The target is the peptidase S39 domain of the genome-linked protein precursor from Poinsettia latent virus.

Target sequence: VEGYKPFIIPQKSPKKSVIELSFSNGSHLGYATCVRLWDGSICLMTAKHCLVKEALLKGRVAGHSLPVKNFDLFLTCDEIDFSLLRGPKQWEAYLGVKGADLITSNRIGRSPVTFYNLSKDGEWLANSAQITGRHGKLCSVLSNTSPGDSGTPYYSGKNVVGIHKGTSELENYNLMIPIPNIPGLTSPDFKFE

Starting minibinder: MTNEEILEYMQEEYKKRGGKPEDLKEIAEELIKKRPENAEAVLYIFLMLEDVIMAENEDDEEELDELQEIYEEYLQKLEELMNQ

Predicted starting complex, target first:
Amino acid sequence: VEGYKPFIIPQKSPKKSVIELSFSNGSHLGYATCVRLWDGSICLMTAKHCLVKEALLKGRVAGHSLPVKNFDLFLTCDEIDFSLLRGPKQWEAYLGVKGADLITSNRIGRSPVTFYNLSKDGEWLANSAQITGRHGKLCSVLSNTSPGDSGTPYYSGKNVVGIHKGTSELENYNLMIPIPNIPGLTSPDFKFE
Amino acid sequence: MTNEEILEYMQEEYKKRGGKPEDLKEIAEELIKKRPENAEAVLYIFLMLEDVIMAENEDDEEELDELQEIYEEYLQKLEELMNQ
Repeated sequence: VEGYKPFIIPQKSPKKSVIELSFSNGSHLGYATCVRLWDGSICLMTAKHCLVKEALLKGRVAGHSLPVKNFDLFLTCDEIDFSLLRGPKQWEAYLGVKGADLITSNRIGRSPVTFYNLSKDGEWLANSAQITGRHGKLCSVLSNTSPGDSGTPYYSGKNVVGIHKGTSELENYNLMIPIPNIPGLTSPDFKFE
Repeated sequence: MTNEEILEYMQEEYKKRGGKPEDLKEIAEELIKKRPENAEAVLYIFLMLEDVIMAENEDDEEELDELQEIYEEYLQKLEELMNQ
């Protein structure tokens, strides 16, 4: 297997589940995802290190944004930098976003995925990438990412399989947070009401 | 063919044929038949282009489900090639 060379397709907008995070001054922070849990409830998902006090969710509707502080942390898995938050009533409609379904990935080989990010000129880009293996509780990814891509979801078609954590400086490769196998995310949880 | 040439070819052919969802599948299959040495790259590019089409159809749940079925079929084909 020769390295598949990643490529990029400009788009007017990303999938409706992708959310840009910014600082209060408008500068780019990272990304989050609007997700739909097994029970149909809507949550905000992102890397825990993206949850800074001044973070804002940028809506798809002009002028609509929400502070992350209006969201309540619902679930974390600190070991892998994973977080889910619940928002105010109908926050997704206000921002014009739609929940994506989650899956856990059982793929053990190289596995193609797609992610979305913003260019320096503010243009949305669809990017090719590959999950290349496991590294502890995280996954390694062959992707053309930068520090500002933290929190962006990795898609397998319509389903989210993980979120971008960042680059391992010691090992010089990119890391993905896989969707954790916790009841209620991709499977029923009888205690989840 | 290079990945860039494959992408340009598939996008150009997709536009020429009218841009219907089934056109991309036919283009990929024809190109793989003609260039079997490029099958892995063609399948990967097909999946990414299919994902872009899904983004354009997110409000049509039935269409999205149909596109996901095709996506998963071709994903399996690609994974078999990548991991042989």

All structures and binding outcomes here come from computed models of the complex, not from measurement.

## Mutant 1

Changing binder isoleucine 45 to histidine and methionine 48 to glutamine probably worsens predicted binding. Both sit on helix 3. Gln48 hydrogen-bonds to target Thr114 but gives up methionine's packing against Phe7, Ile9 and Ala126, a possible cost, though His45 may also contribute. The starting design remains the template, the best design so far.

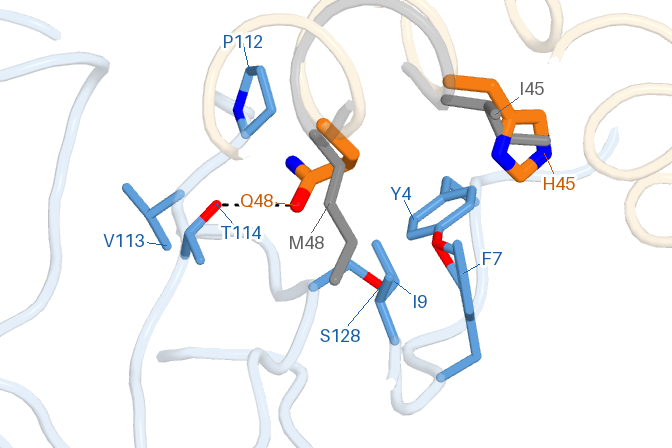
Isoleucine 45 to histidine and methionine 48 to glutamine near target Phe7 and Thr114, with old side chains gray, new ones orange and target residues blue. The close-ups each come from a single predicted structure, whose polar contacts are dashed; the text follows the consensus of the predictions, so the two can differ.

## Mutant 2

Replacing glutamine 68 with glutamate, on helix 4, weakens predicted affinity. Glutamate keeps the contacts with target Lys158 and adds a hydrogen bond to Asn159, so its own contacts do not explain the decline.

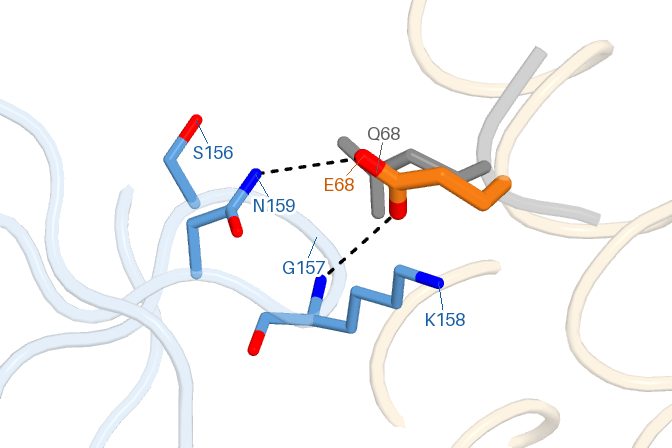
Glutamine 68 to glutamate beside target Lys158 and Asn159.

## Mutant 3

Bearing asparagine 3 to aspartate, the binder has about the same predicted affinity. This helix 1 position, previously grazing the target, now meets its Lys5 and Phe7 without evident benefit.

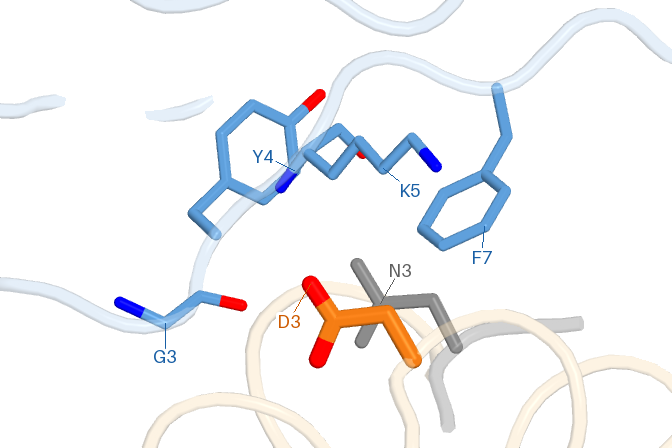
Asparagine 3 to aspartate beside target Lys5 and Phe7.

## Mutant 4

The binder with glutamate 72 to serine and methionine 82 to tryptophan is expected to bind far less tightly than the template. On helix 4, Glu72 hardly reaches the target, while Met82 rests against target Arg110 and Gln130. Tryptophan may be too bulky there, but the mutant cannot be placed reliably enough to tell.

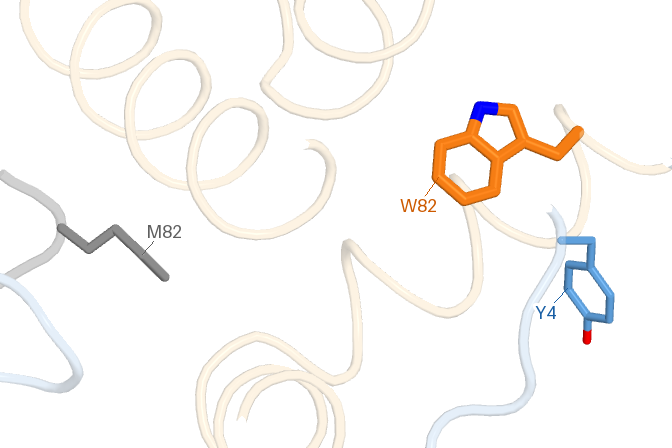
Methionine 82 to tryptophan near target Tyr4, with the old binder overlaid on the new pose.

## Mutant 5

As a variant of the template, tyrosine 44 to phenylalanine with aspartate 51 to threonine is a far weaker predicted binder. Helix 3 loses both the hydroxyl that bonds to the backbone of target Ala129 and the charge that pairs with target Lys15. No dependable complex emerges, and either loss could matter.

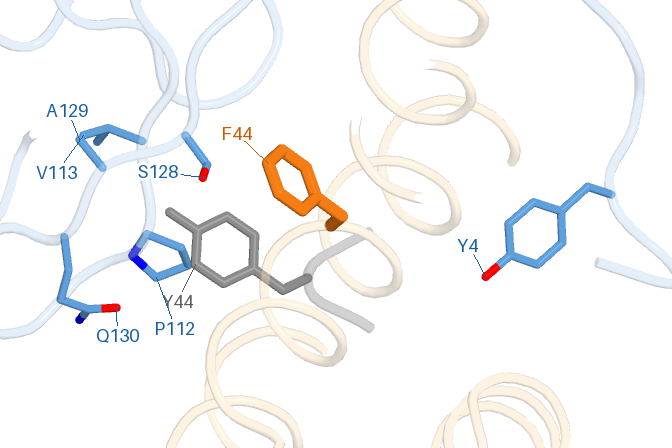
Tyrosine 44 to phenylalanine among target Tyr4, Pro112 and Ala129.

## Mutant 6

The predicted effect of methionine 48 to leucine with aspartate 51 to threonine is a large decrease in binding. Branched leucine may fit poorly where flexible methionine lies against target Phe7, Ile9 and Ser128. However, the binder's placement is uncertain and the replacements cannot be separated.

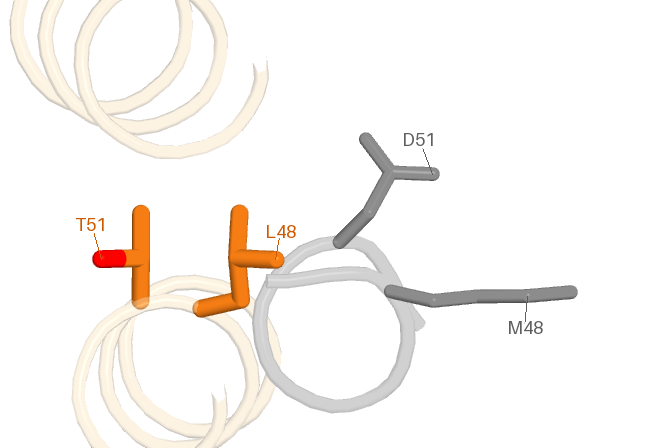
Methionine 48 to leucine and aspartate 51 to threonine, with the old binder overlaid on the new pose and no target residue near enough to draw.

## Mutant 7

With methionine 48 to valine and aspartate 65 to glutamate, modelled binding is far worse. Valine shortens a well-packed side chain, while glutamate lengthens the one that forms a salt bridge with target Lys158. Without a trustworthy pose, the cause stays open.

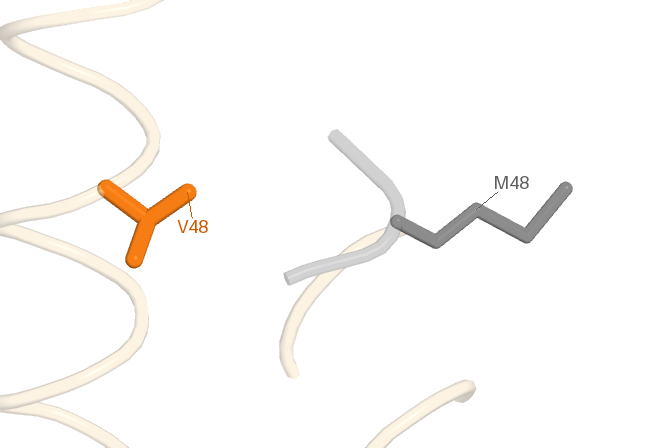
Methionine 48 to valine, with the old binder overlaid on the new pose and no target residue in range.

## Mutant 8

Changing tyrosine 44 to threonine and methionine 54 to arginine greatly weakens predicted affinity. Threonine lacks the ring that lies against target Tyr4 and Pro112, and arginine brings positive charge to a position beside target Lys158. Either could explain why no clear binding mode appears.

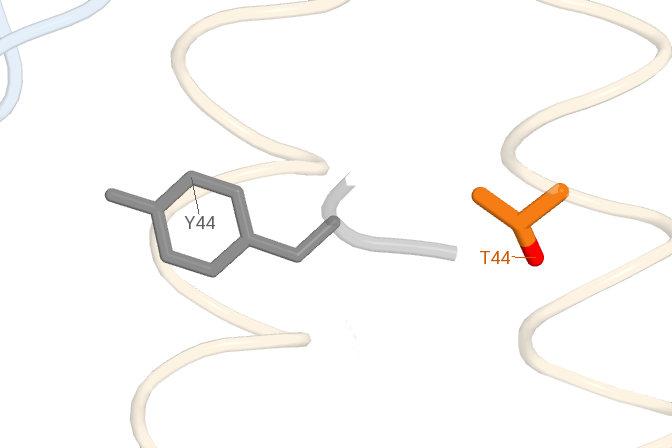
Tyrosine 44 to threonine, with the old binder overlaid on the new pose and no target residue nearby.

## Mutant 9

Bearing methionine 48 to valine and aspartate 51 to glutamine, the binder is predicted to bind far less strongly. Its position is again unreliable. The charge facing target Lys15 is gone, but a second poor result with Val48 suggests that this short side chain is a liability.

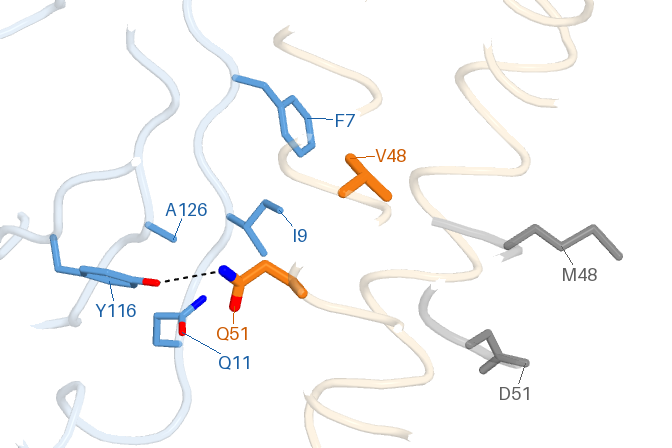
Methionine 48 to valine and aspartate 51 to glutamine near target Phe7, Ile9 and Tyr116, with the old binder overlaid on the new pose.

## Mutant 10

The binder with isoleucine 45 to valine is expected to bind more tightly than the template. Valine keeps the nonpolar contact with target Phe7, and binder Met82 now reaches target Tyr4. The smaller side chain may let this target loop settle more comfortably. Val45 is carried forward.

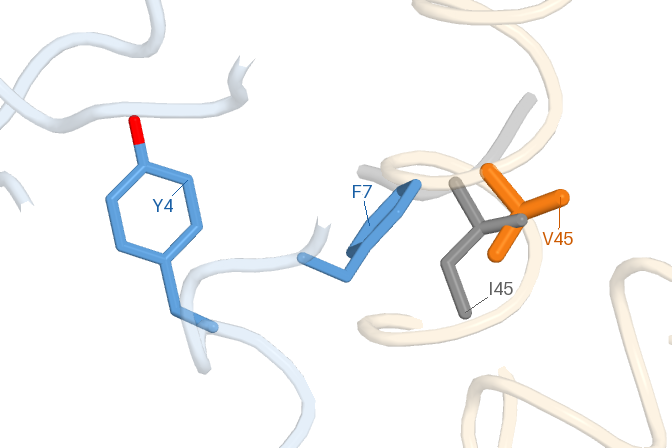
Isoleucine 45 to valine beside target Tyr4 and Phe7.

## Mutant 11

Relative to the new template, valine 52 to alanine with glutamate 58 to aspartate is a weaker predicted binder. In the binder's loop, Asp58 keeps glutamate's contacts and adds a salt bridge to target Lys98. Ala52 gives up packing against target Ile9 and Gln11, which seems the likelier cost.

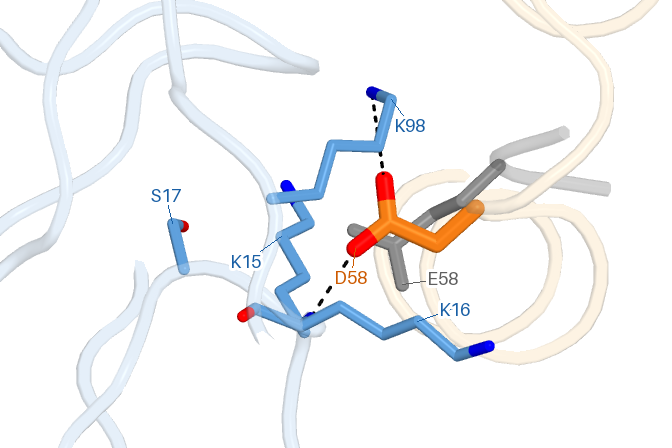
Glutamate 58 to aspartate among target Lys15, Lys16 and Lys98.

## Mutant 12

The computed effect of aspartate 51 to threonine with alanine 55 to glycine is a slight increase in binding. Position 51 trades its salt bridge to target Lys15 and hydrogen bond to Tyr116 for packing and a hydrogen bond at Gly157, while its own backbone bonds to Lys15. Binder Gly55 only brushes that lysine.

Both replacements join the template. Threonine is tolerated here, which points toward Phe44 and Leu48 as the problems in mutants 5 and 6.

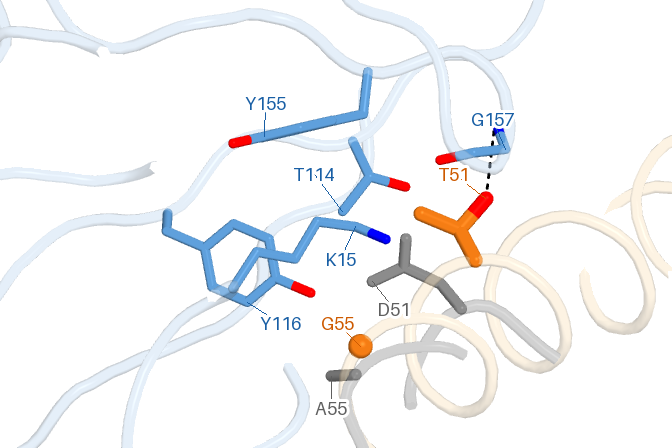
Aspartate 51 to threonine and alanine 55 to glycine near target Lys15, Thr114 and Gly157.

## Mutant 13

With threonine 51 to glutamine, predicted binding is about the same. Glutamine also lies against target Thr114 and bonds to the Gly157 backbone, apparently doing threonine's job. This adds to the suspicion of Val48 in mutant 9. The template keeps Thr51.

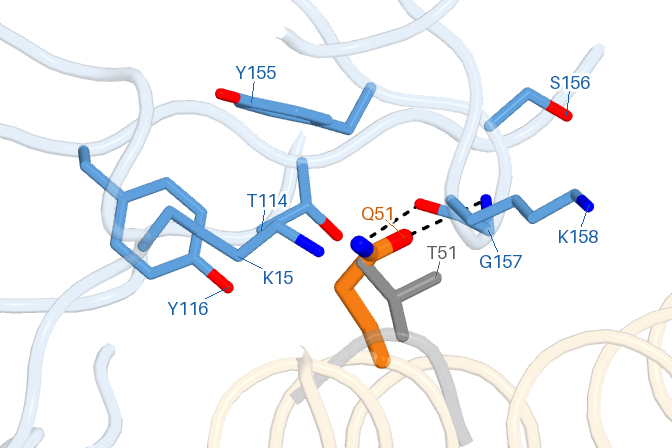
Threonine 51 to glutamine beside target Thr114 and Gly157.

## Mutant 14

Combining threonine 51 to glutamine with glutamate 58 to tyrosine slightly weakens predicted affinity. Since Gln51 alone is neutral, tyrosine is the likely cause. It bonds to the backbone of target Gly99 instead of Lys16 and removes a negative charge from beside several target lysines.

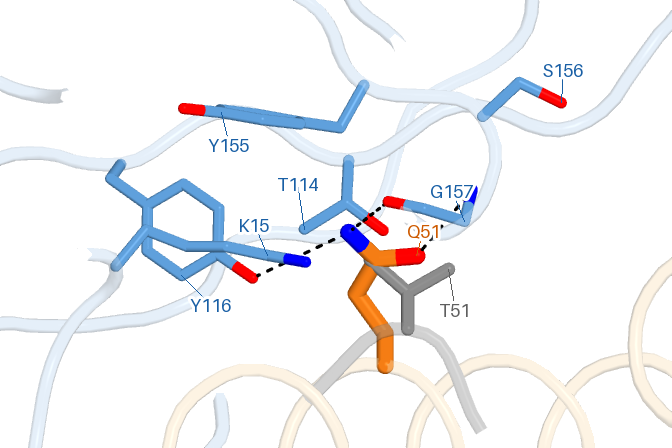
Threonine 51 to glutamine near target Lys15, Tyr116 and Gly157.

## Mutant 15

Bearing threonine 51 to asparagine and methionine 54 to threonine, the binder has essentially unchanged predicted strength. Position 54 loses its packing against target Gly157 and Lys158. Both new side chains hydrogen-bond to target Lys15, and Asn51 also to Thr114, which may compensate.

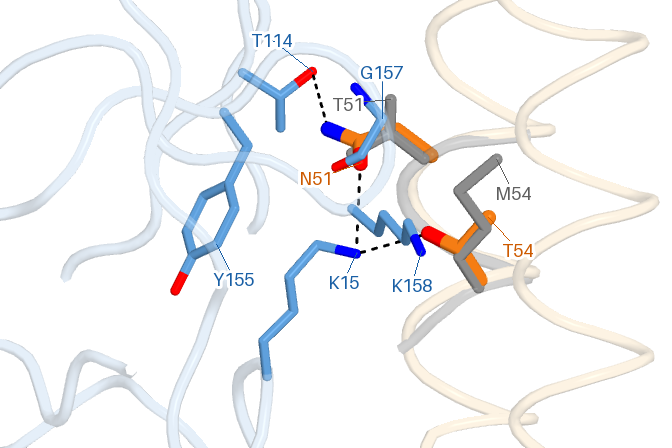
Threonine 51 to asparagine and methionine 54 to threonine near target Lys15, Thr114 and Lys158.

## Mutant 16

The binder with leucine 47 to valine and methionine 54 to tryptophan is expected to bind about as tightly as the template. Val47 makes firmer contact with target Pro112, and Trp54 covers target Gly157 and Lys158 as methionine does. There seems to be room for bulk at 54, but no clear reward.

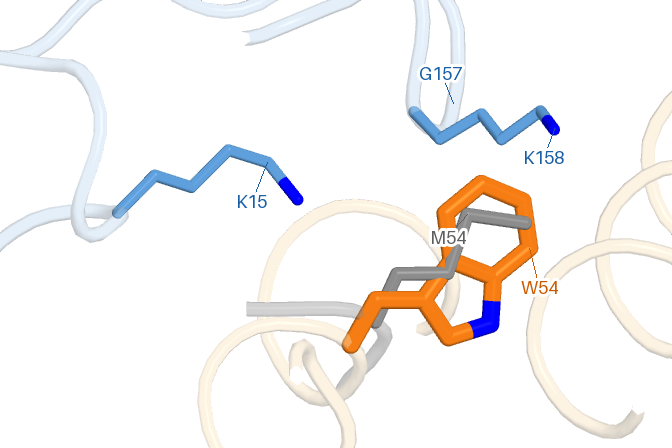
Methionine 54 to tryptophan beside target Gly157 and Lys158.

## Mutant 17

As a variant of the template, glutamate 22 to aspartate with methionine 48 to histidine is a stronger predicted binder. Position 22, on helix 2, has no lasting contact with the target before or after, so His48 is the likelier source, although it is not tested alone.

Histidine leaves target Ile9, Ala126 and Asn127, keeps Phe7 and Ser128, gains Pro112 and Val113, and hydrogen-bonds to Thr114. Gln48 in mutant 1 also bonds to Thr114 but packs much less, suggesting that a flat, polar ring suits this site by doing both jobs. Both replacements enter the template.

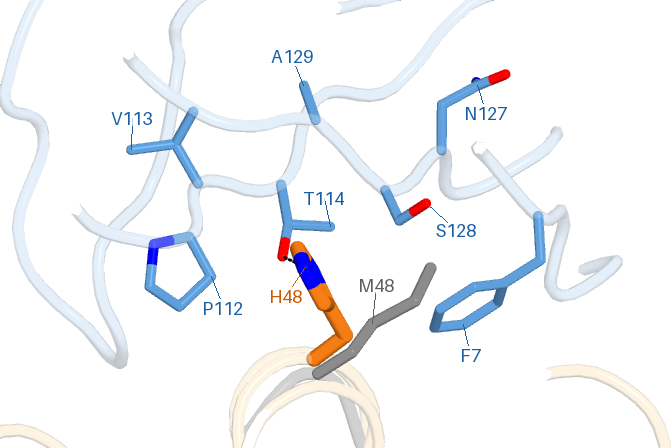
Methionine 48 to histidine among target Phe7, Pro112, Thr114 and Ser128.

## Mutant 18

For glutamine 68 to glutamate with glutamate 79 to glutamine, the predicted change in binding is negligible. Glu68 again adds a bond to target Asn159, while Gln79, further along helix 4, bonds to target Ser111 and the Ile108 backbone. Those bonds, or the altered template, may offset the penalty seen in mutant 2. Neither replacement is kept.

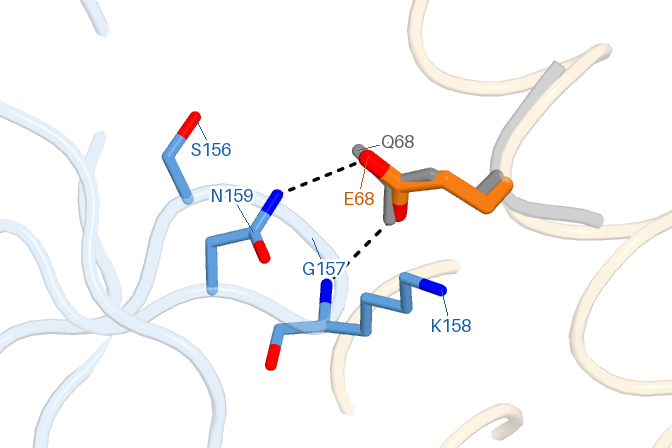
Glutamine 68 to glutamate near target Lys158 and Asn159.

## Mutant 19

With glutamate 12 to asparagine, modelled binding stays about the same. Neither side chain at this helix 1 position consistently reaches the target, and the template is unchanged.

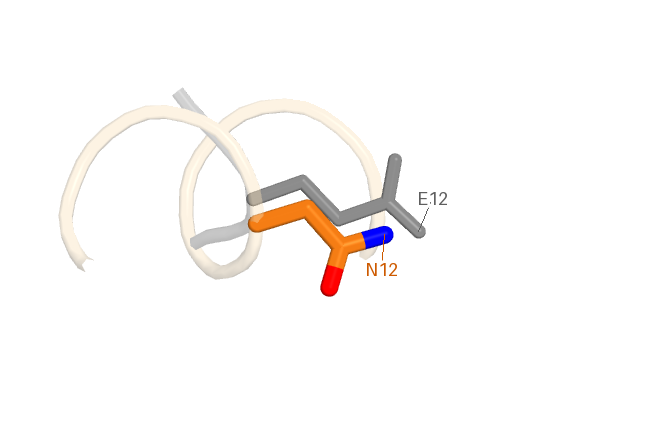
Glutamate 12 to asparagine, with no target residue close enough to show.

## The resulting design

The best design is mutant 17, predicted to bind far better than the start. It carries Asp22, Val45, His48, Thr51 and Gly55.

Final sequence: MTNEEILEYMQEEYKKRGGKPDDLKEIAEELIKKRPENAEAVLYVFLHLETVIMGENEDDEEELDELQEIYEEYLQKLEELMNQ

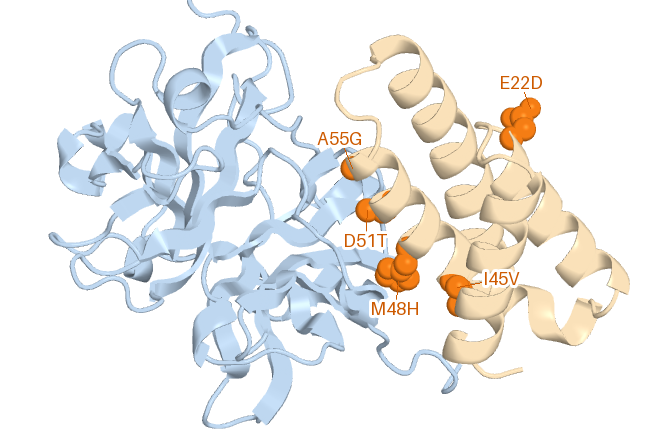
The whole final complex, with the target pale blue, the binder pale orange and side chains that differ from the start as orange spheres.

## What this target wants

The predictions favor an interface built around binder helix 3. Tyrosine at 44 and histidine at 48 each pack a ring against target Phe7 and Pro112 while making a hydrogen bond, to Ala129 and Thr114 respectively. Valines at 45 and 52 supply compact nonpolar contacts with target Phe7 and Ile9. Binder position 51 accepts threonine, glutamine or asparagine, and 54 tolerates both threonine and tryptophan.

In the binder's loop and helix 4, the favored design keeps acidic residues at 58, 59 and 65 facing target lysines. Binder Gln68 and Tyr71 bond to the target backbone at Lys158 and Gly157, while binder Leu75 and Leu78 cover target Pro112, though Tyr71 and these leucines are never varied.

The predictions argue against introducing glutamate at 68 alone. Paired replacements, which give less certain evidence, also argue against losing Tyr44 and against leucine, valine or probably glutamine at 48, alanine at 52, tyrosine at 58 and tryptophan at 82. An extra hydrogen bond or salt bridge does not by itself ensure better predicted binding, so the packing around it deserves equal attention.